User: The target is an Activator of Hsp90 ATPase 1 family protein from Streptomyces.

Target sequence: MTTTLPLRAHVADGRYTVSTIELVDPMPDGMAFETMVFDTIVDDEVDSRRYRTSTEAVSGHAAFLREIQLIEDALAP

Starting nanobody, numbered sequentially along the chain: QLQLVESGGGLVQAGGSMRLSCAASRNISFLPVGWHRQAPGKQRELVAKIRYEETDYADSVKGRFTISRDNTKNTVYLQMNSLKVEDTAVYYCAAFYKIRKVFYWGQGTQVTVSS

Structure prediction before any mutation:
């Protein structure tokens, strides 16, 4: 079964939104997919990652969620 | 809380070797981790950094220092060979969390290289 873009999820009790898409206009370096992390409190993008393939993007999306949650848990009292 | 604890420092003769350890209380294999040092009267400077398998070094230590990681122990190492008196400093381990633009610092370990 193939997971289809776009992907969107919330992490850290909704503080961050993680969105992964195929770019309409790929980057000159061949990057065609991007994960964007938005901070819902400051209403801004705070991090991103780019990928060449959809397989990399799907894996990267899941990894980014896991990594953010892990650190945000470590910051909590 | 995320905590970093450095160990392995001490007194060593010039030309000798020493390995520093930075133990993390949590899995931080996905964060950039760096060794920094601060000599008396100098600004703190980055010495080496690691993220995943990518490493980078300050010119003053290339070929002499090696940063590495053991993910099973949540520990980052700095192997220091061919030590010089000018390597004398307090060495700090730091992890950088870009989303919050925050460094997490250890307390440091003293390295003293005698001639």
């Amino acid at each position: 079964m193939t997971t289809t873009l776009p992907l969107r999820a919330h992490v850290a009790d909704g503080r961050y939104t993680v969105s992964t898409i195929e770019l309409v206009d790929p980057m000159p370096d061949g990057m065609a997919f991007e994960t964007m992390v938005f901070d819902t409190i400051v209403d801004d993008e705070v991090d991103s990652r780019r990928y060449r393939t959809s397989t990399e993007a799907v894996s990267g999306h899941a990894a980014f969620l896991r990594e953010i949650q892990l650190i945000e848990d470590a910051l909590a009292p | 809380q995320l905590q970093l604890v450095e160990s392995g420092g001490g007194l060593v003769q010039a030309g000798g070797s020493m390995r520093l350890s930075c133990a993390a209380s949590r899995n931080i294999s996905f964060l950039p981790v760096g060794w920094h040092r601060q000599a008396p009267g100098k600004q703190r400077e980055l010495v080496a950094k690691i993220r995943y398998e990518e490493t980078d070094y300050a010119d003053s230590v290339k070929g002499r220092f090696t940063i590495s990681r053991d993910n099973t122990k949540n520990t980052v190492y700095l192997q220091m060979n061919s030590l010089k008196v000018e390597d004398t400093a307090v060495y700090y381990c730091a992890a950088f969390y870009k989303i919050r633009k925050v460094f997490y610092w250890g307390q440091g370990t003293q390295v003293t290289v005698s001639s």

Model: All structures and binding effects here are model predictions, so experiments might show something different.

User: Predict the effect on complex formation of R to W at nanobody position 100.

Model: In CDR3, R100 forms a salt bridge with target E72, hydrogen-bonds to Y16, touches L75 and lies near the like-charged R15. Complex formation is predicted to be strongly disfavoured. No reliable pose emerges, possibly because tryptophan cannot replace the charge pair.

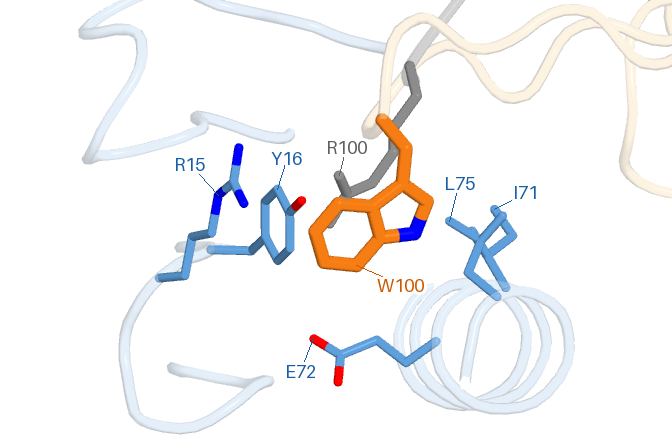
R to W at position 100, with the old side chain gray, the new one orange, and target R15, Y16, I71, E72 and L75 blue. The close-ups each come from a single predicted structure, whose polar contacts are dashed; the text counts only contacts that most of the models share.

User: Is R to Y at position 100 likely to strengthen binding?

Model: This replaces the same partner of target E72. It probably weakens binding greatly. The mutant cannot be placed with confidence, suggesting that a hydroxyl is no substitute for positive charge.

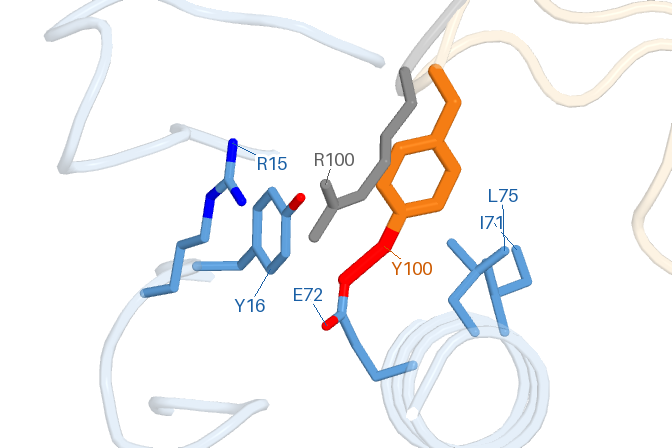
R to Y at position 100, near target R15, Y16, E72 and L75.

User: Is Y to R at position 97 tolerated without loss of affinity?

Model: Y97 in CDR3 lies against I71, E72 and L75 on a target helix and hydrogen-bonds to E72. No, predicted affinity falls. The pose becomes uncertain; arginine presumably covers this largely nonpolar patch less well than a ring.

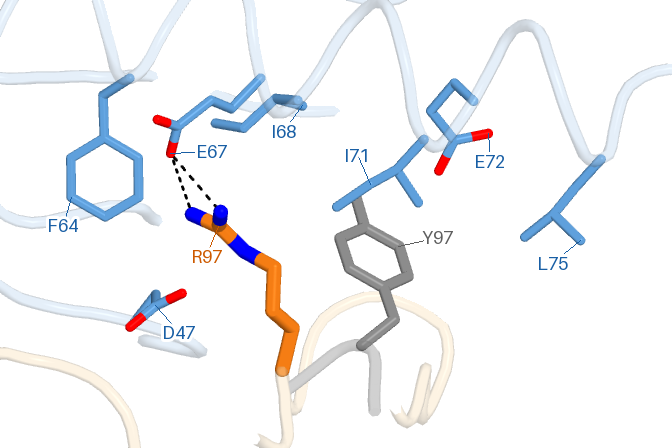
Y to R at position 97, with target residues including I71, E72 and L75.

User: Relative to the parent, does R to K at position 100 give a tighter or looser binder?

Model: R100 bonds to both Y16 and E72 on the target. The mutant is predicted to be looser, and has no dependable pose. Lysine keeps the charge, which may be why it suffers less than the aromatics, but arginine's branched hydrogen-bonding tip seems to matter too.

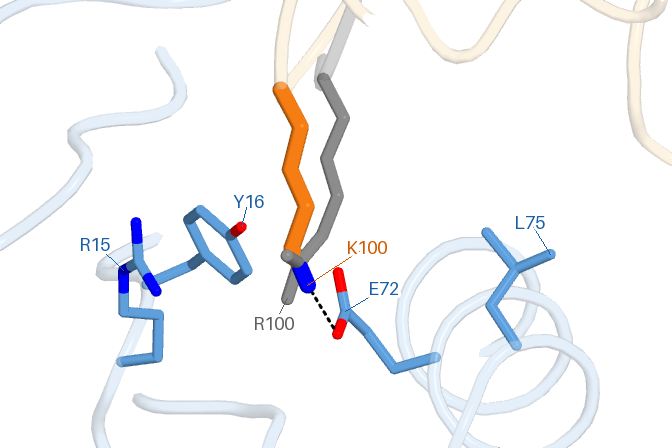
R to K at position 100, beside target R15, Y16, E72 and L75.

User: How do R to F at position 26, N to L at position 27 and Y to W at position 104 together change affinity?

Model: In CDR1, R26 touches target A74 and N27 grazes L70; in CDR3, Y104 meets target L75. The combination probably raises affinity, and becomes the parent. F26 finds no lasting partner, L27 brushes target L70 and I71, and W104 rests on L75. Binder L2 gains contact with target A74 and binder Y52 hydrogen-bonds to R49, while Y97 loses its packing against target E72. This mutant alone cannot show which mutation helps.

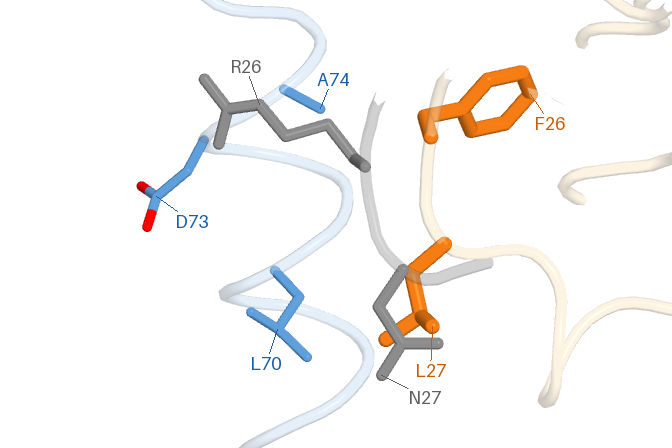
R to F at position 26 and N to L at position 27, near target L70, D73 and A74.

User: Predict how L to N at position 27 affects complex formation.

Model: L27 only skims target L70 and I71. Complex formation is predicted to be favoured, making this the parent. The restored asparagine touches and hydrogen-bonds to target E67, which plausibly suits a polar neighbour. Binder Y97 regains its E72 packing, though Y52 loses its hydrogen bond.

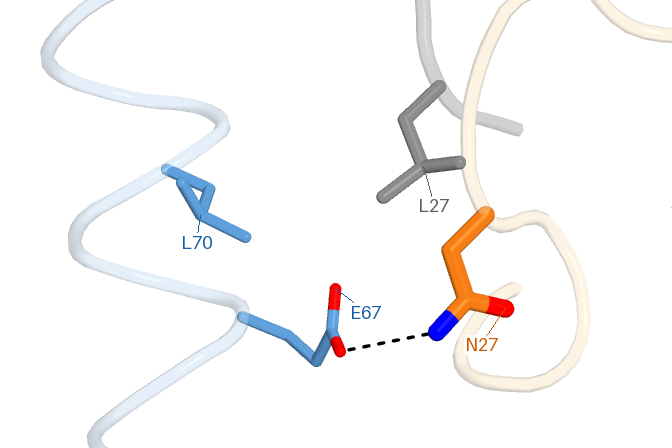
L to N at position 27, beside target E67 and L70.

User: Is F to R at position 26 likely to strengthen binding?

Model: F26 has no consistent contact with the target. Yes, stronger binding is predicted, and the mutation carries forward. R26 lies against target L70 and forms a salt bridge with E67, apparently outweighing the loss of binder N27's hydrogen bond. Binder R100 also gains packing against E72.

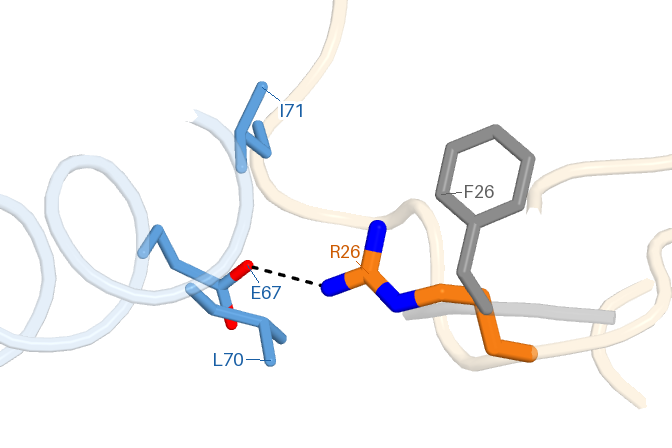
F to R at position 26, beside target E67, L70 and I71.

User: Is F to L at position 30 tolerated without loss of affinity?

Model: F30 in CDR1 covers target F64, E67 and I71. No, affinity is expected to drop. L30 touches target A63, F64 and E67, with a backbone hydrogen bond to E67, but misses I71. The ring probably spans this helix surface better.

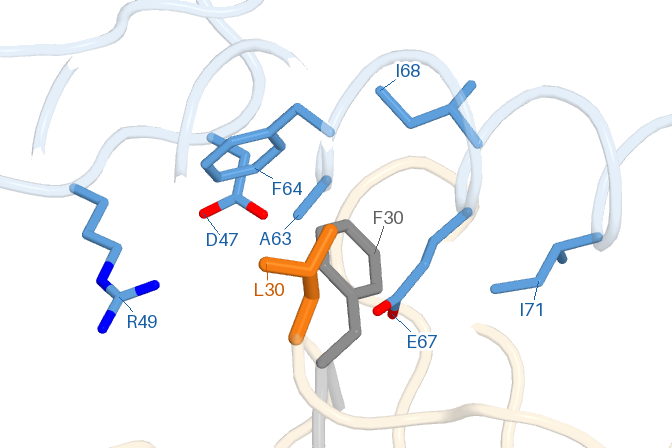
F to L at position 30, with target residues including A63, F64, E67 and I71.

User: Does Y to I at position 52 make binding tighter or looser than the parent's?

Model: Y52 in CDR2 leans on R49 in a target strand. Modelled binding is far looser. I52 makes no stable contact, suggesting that arginine's flat, charged tip prefers an aromatic partner. Binder R26 and R51 also lose their salt bridges, although K98 gains one with target D47.

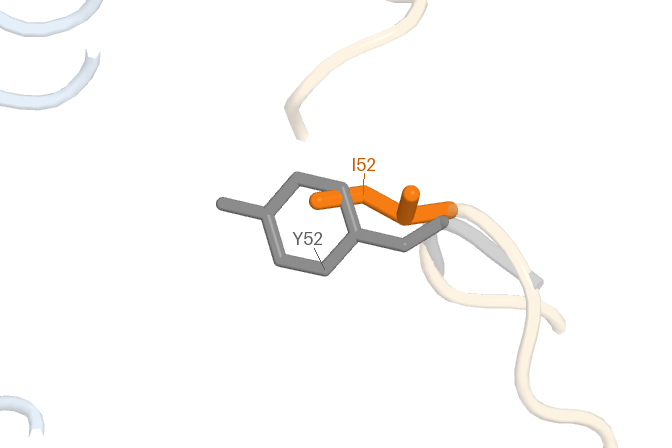
Y to I at position 52, with the old binder overlaid on the new pose and no target residue close enough to draw.

User: How does affinity change with F to H at position 30, E to W at position 53 and Y to M at position 97?

Model: F30 and Y97 both meet the target helix around I71, while E53 in CDR2 has no regular partner. Predicted affinity falls sharply, and no trustworthy pose remains. Disturbing both helix contacts could explain it, but the three effects cannot be separated.

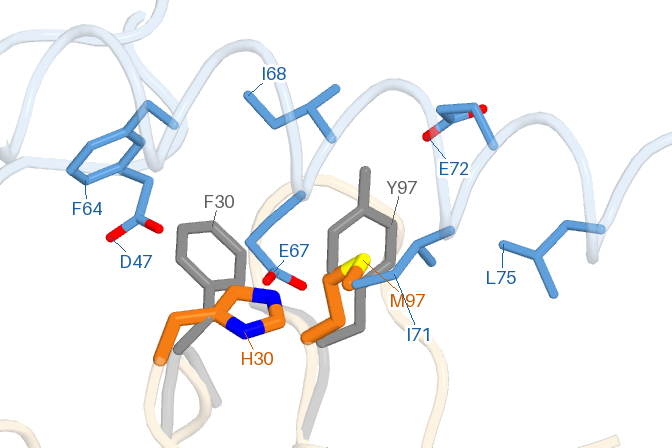
F to H at position 30 and Y to M at position 97, overlaid on the parent's pose near target F64, E67, I71, E72 and L75.

User: Predict the effect of Y to Q at position 52 on complex formation.

Model: Y52 rests against target R49. Complex formation is predicted to be heavily disfavoured. Glutamine fails to hold that contact, and the salt bridges shift as they do with isoleucine. Polarity alone apparently cannot replace the ring.

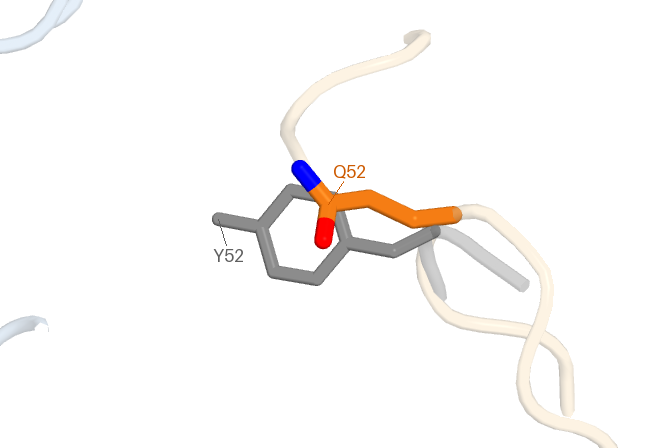
Y to Q at position 52, with the old binder overlaid on the new pose and no target residue within drawing range.

User: Are R to L at position 51, Y to L at position 52 and I to V at position 99 likely to strengthen binding?

Model: In CDR2, R51 pairs with target D47 and Y52 meets R49; I99 in CDR3 nestles among target Y16, V46, D47 and I68. No, much weaker binding is expected. Neither leucine engages the target steadily, and the shorter V99 misses I68. Each loss may contribute, but none is isolated here.

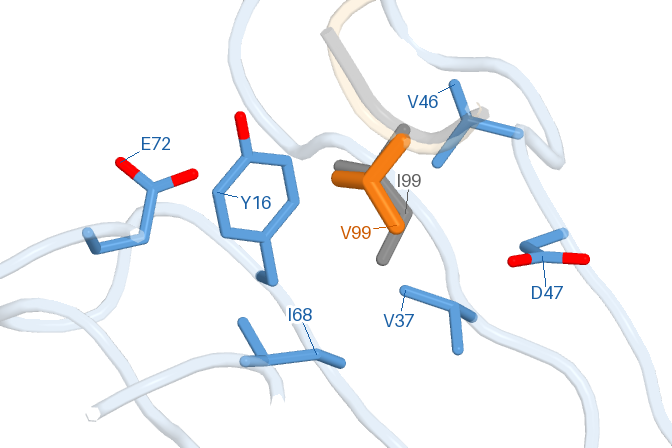
I to V at position 99, with target residues including Y16, V46, D47 and I68.

User: Is Y to F at position 97 tolerated without loss of affinity?

Model: Y97 contacts target I71, E72 and L75, hydrogen-bonding to E72. No, computed affinity declines. F97 keeps I71 and L75 but loses E72, and binder K98 slips off target D47. The hydroxyl therefore appears useful.

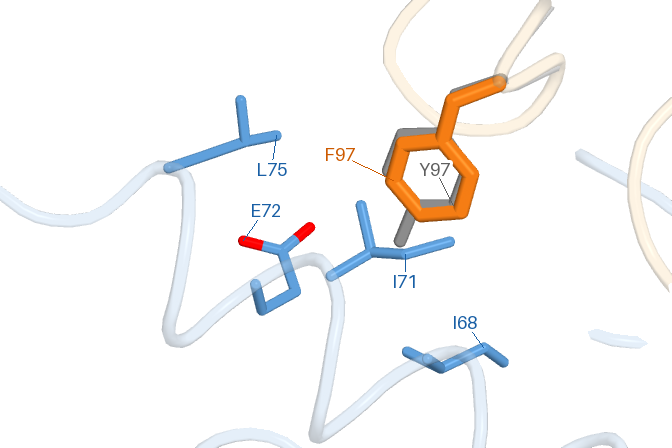
Y to F at position 97, beside target I68, I71, E72 and L75.

User: Is the mutant with Y to W at position 97 tighter or looser than the parent?

Model: Y97 spans target I71, E72 and L75. The prediction is much looser binding. W97 instead meets target I68 and I71, while binder I99 loses I68. The larger ring may crowd its neighbour as well as forfeiting the hydrogen bond.

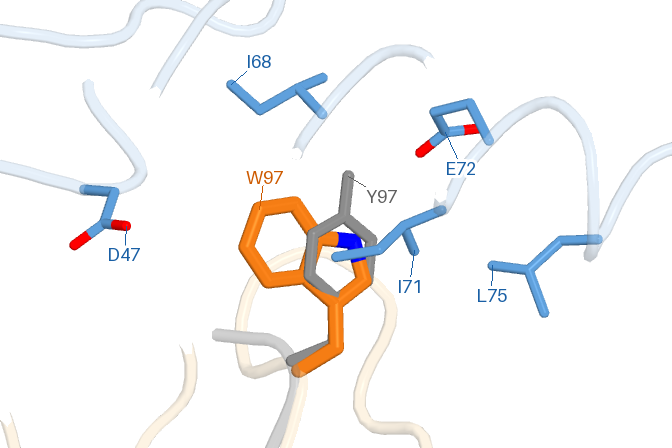
Y to W at position 97, near target D47, I68, I71, E72 and L75.

User: How does Y to D at position 52 change affinity?

Model: Y52 lies against the positively charged target R49. Predicted affinity drops steeply. Yet D52 forms a salt bridge with R49, and binder E53 gains one with target R52, so the contacts do not readily explain the result. Losing the ring and bringing binder R51 near the like-charged R49 may outweigh those gains.

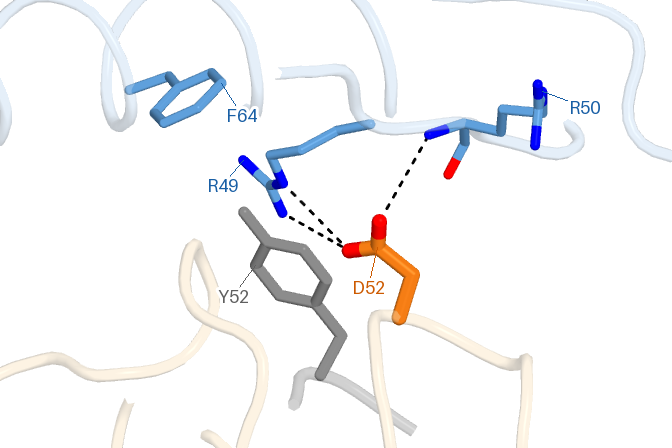
Y to D at position 52, near target R49, R50 and F64.

User: Predict what I to F at position 99 does to complex formation.

Model: I99 sits among target Y16, V46, D47 and I68. Complex formation is predicted to be disfavoured. F99 keeps those partners and adds V37, so lost contacts are not the explanation; the ring may be too bulky to fit comfortably.

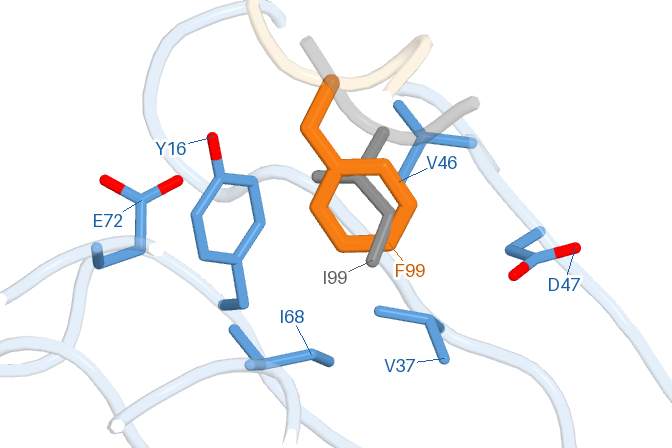
I to F at position 99, with target residues including Y16, V37, V46, D47 and I68.

User: Which design ranks best, and what does this target want from a binder?

Model: The best is the parent obtained with F to R at position 26: QLQLVESGGGLVQAGGSMRLSCAASRNISFLPVGWHRQAPGKQRELVAKIRYEETDYADSVKGRFTISRDNTKNTVYLQMNSLKVEDTAVYYCAAFYKIRKVFWWGQGTQVTVSS

Its predicted binding is far better than the starting nanobody's. With positions 26 and 27 restored, the only difference is Y to W at position 104, which therefore earns the credit. W104 lies against target I71, where its larger ring plausibly covers more nonpolar surface.

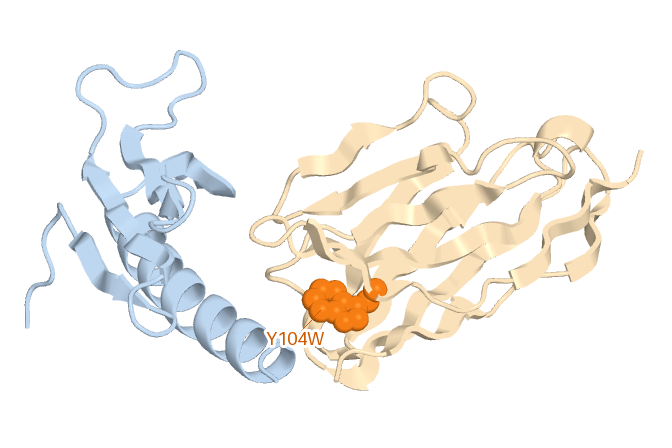
The whole final complex, with the target pale blue, the binder pale orange and W104, the side chain that differs from the start, as orange spheres.

The predictions favour aromatic binder residues along the target helix: F30, W104 and Y97, whose hydroxyl appears to engage target E72. Toward the strands, they favour Y52 against target R49 and a medium-sized hydrophobic I99 between target Y16, V46 and I68. Binder arginines 26, 51 and 100 pair with target E67, D47 and E72 respectively, though R51 is never changed alone, and asparagine is preferred to leucine at position 27.

They argue against replacing binder R100, even with lysine, removing the rings at positions 30 and 52, or adding bulk at positions 97 and 99. An extra contact or salt bridge does not by itself ensure better predicted binding.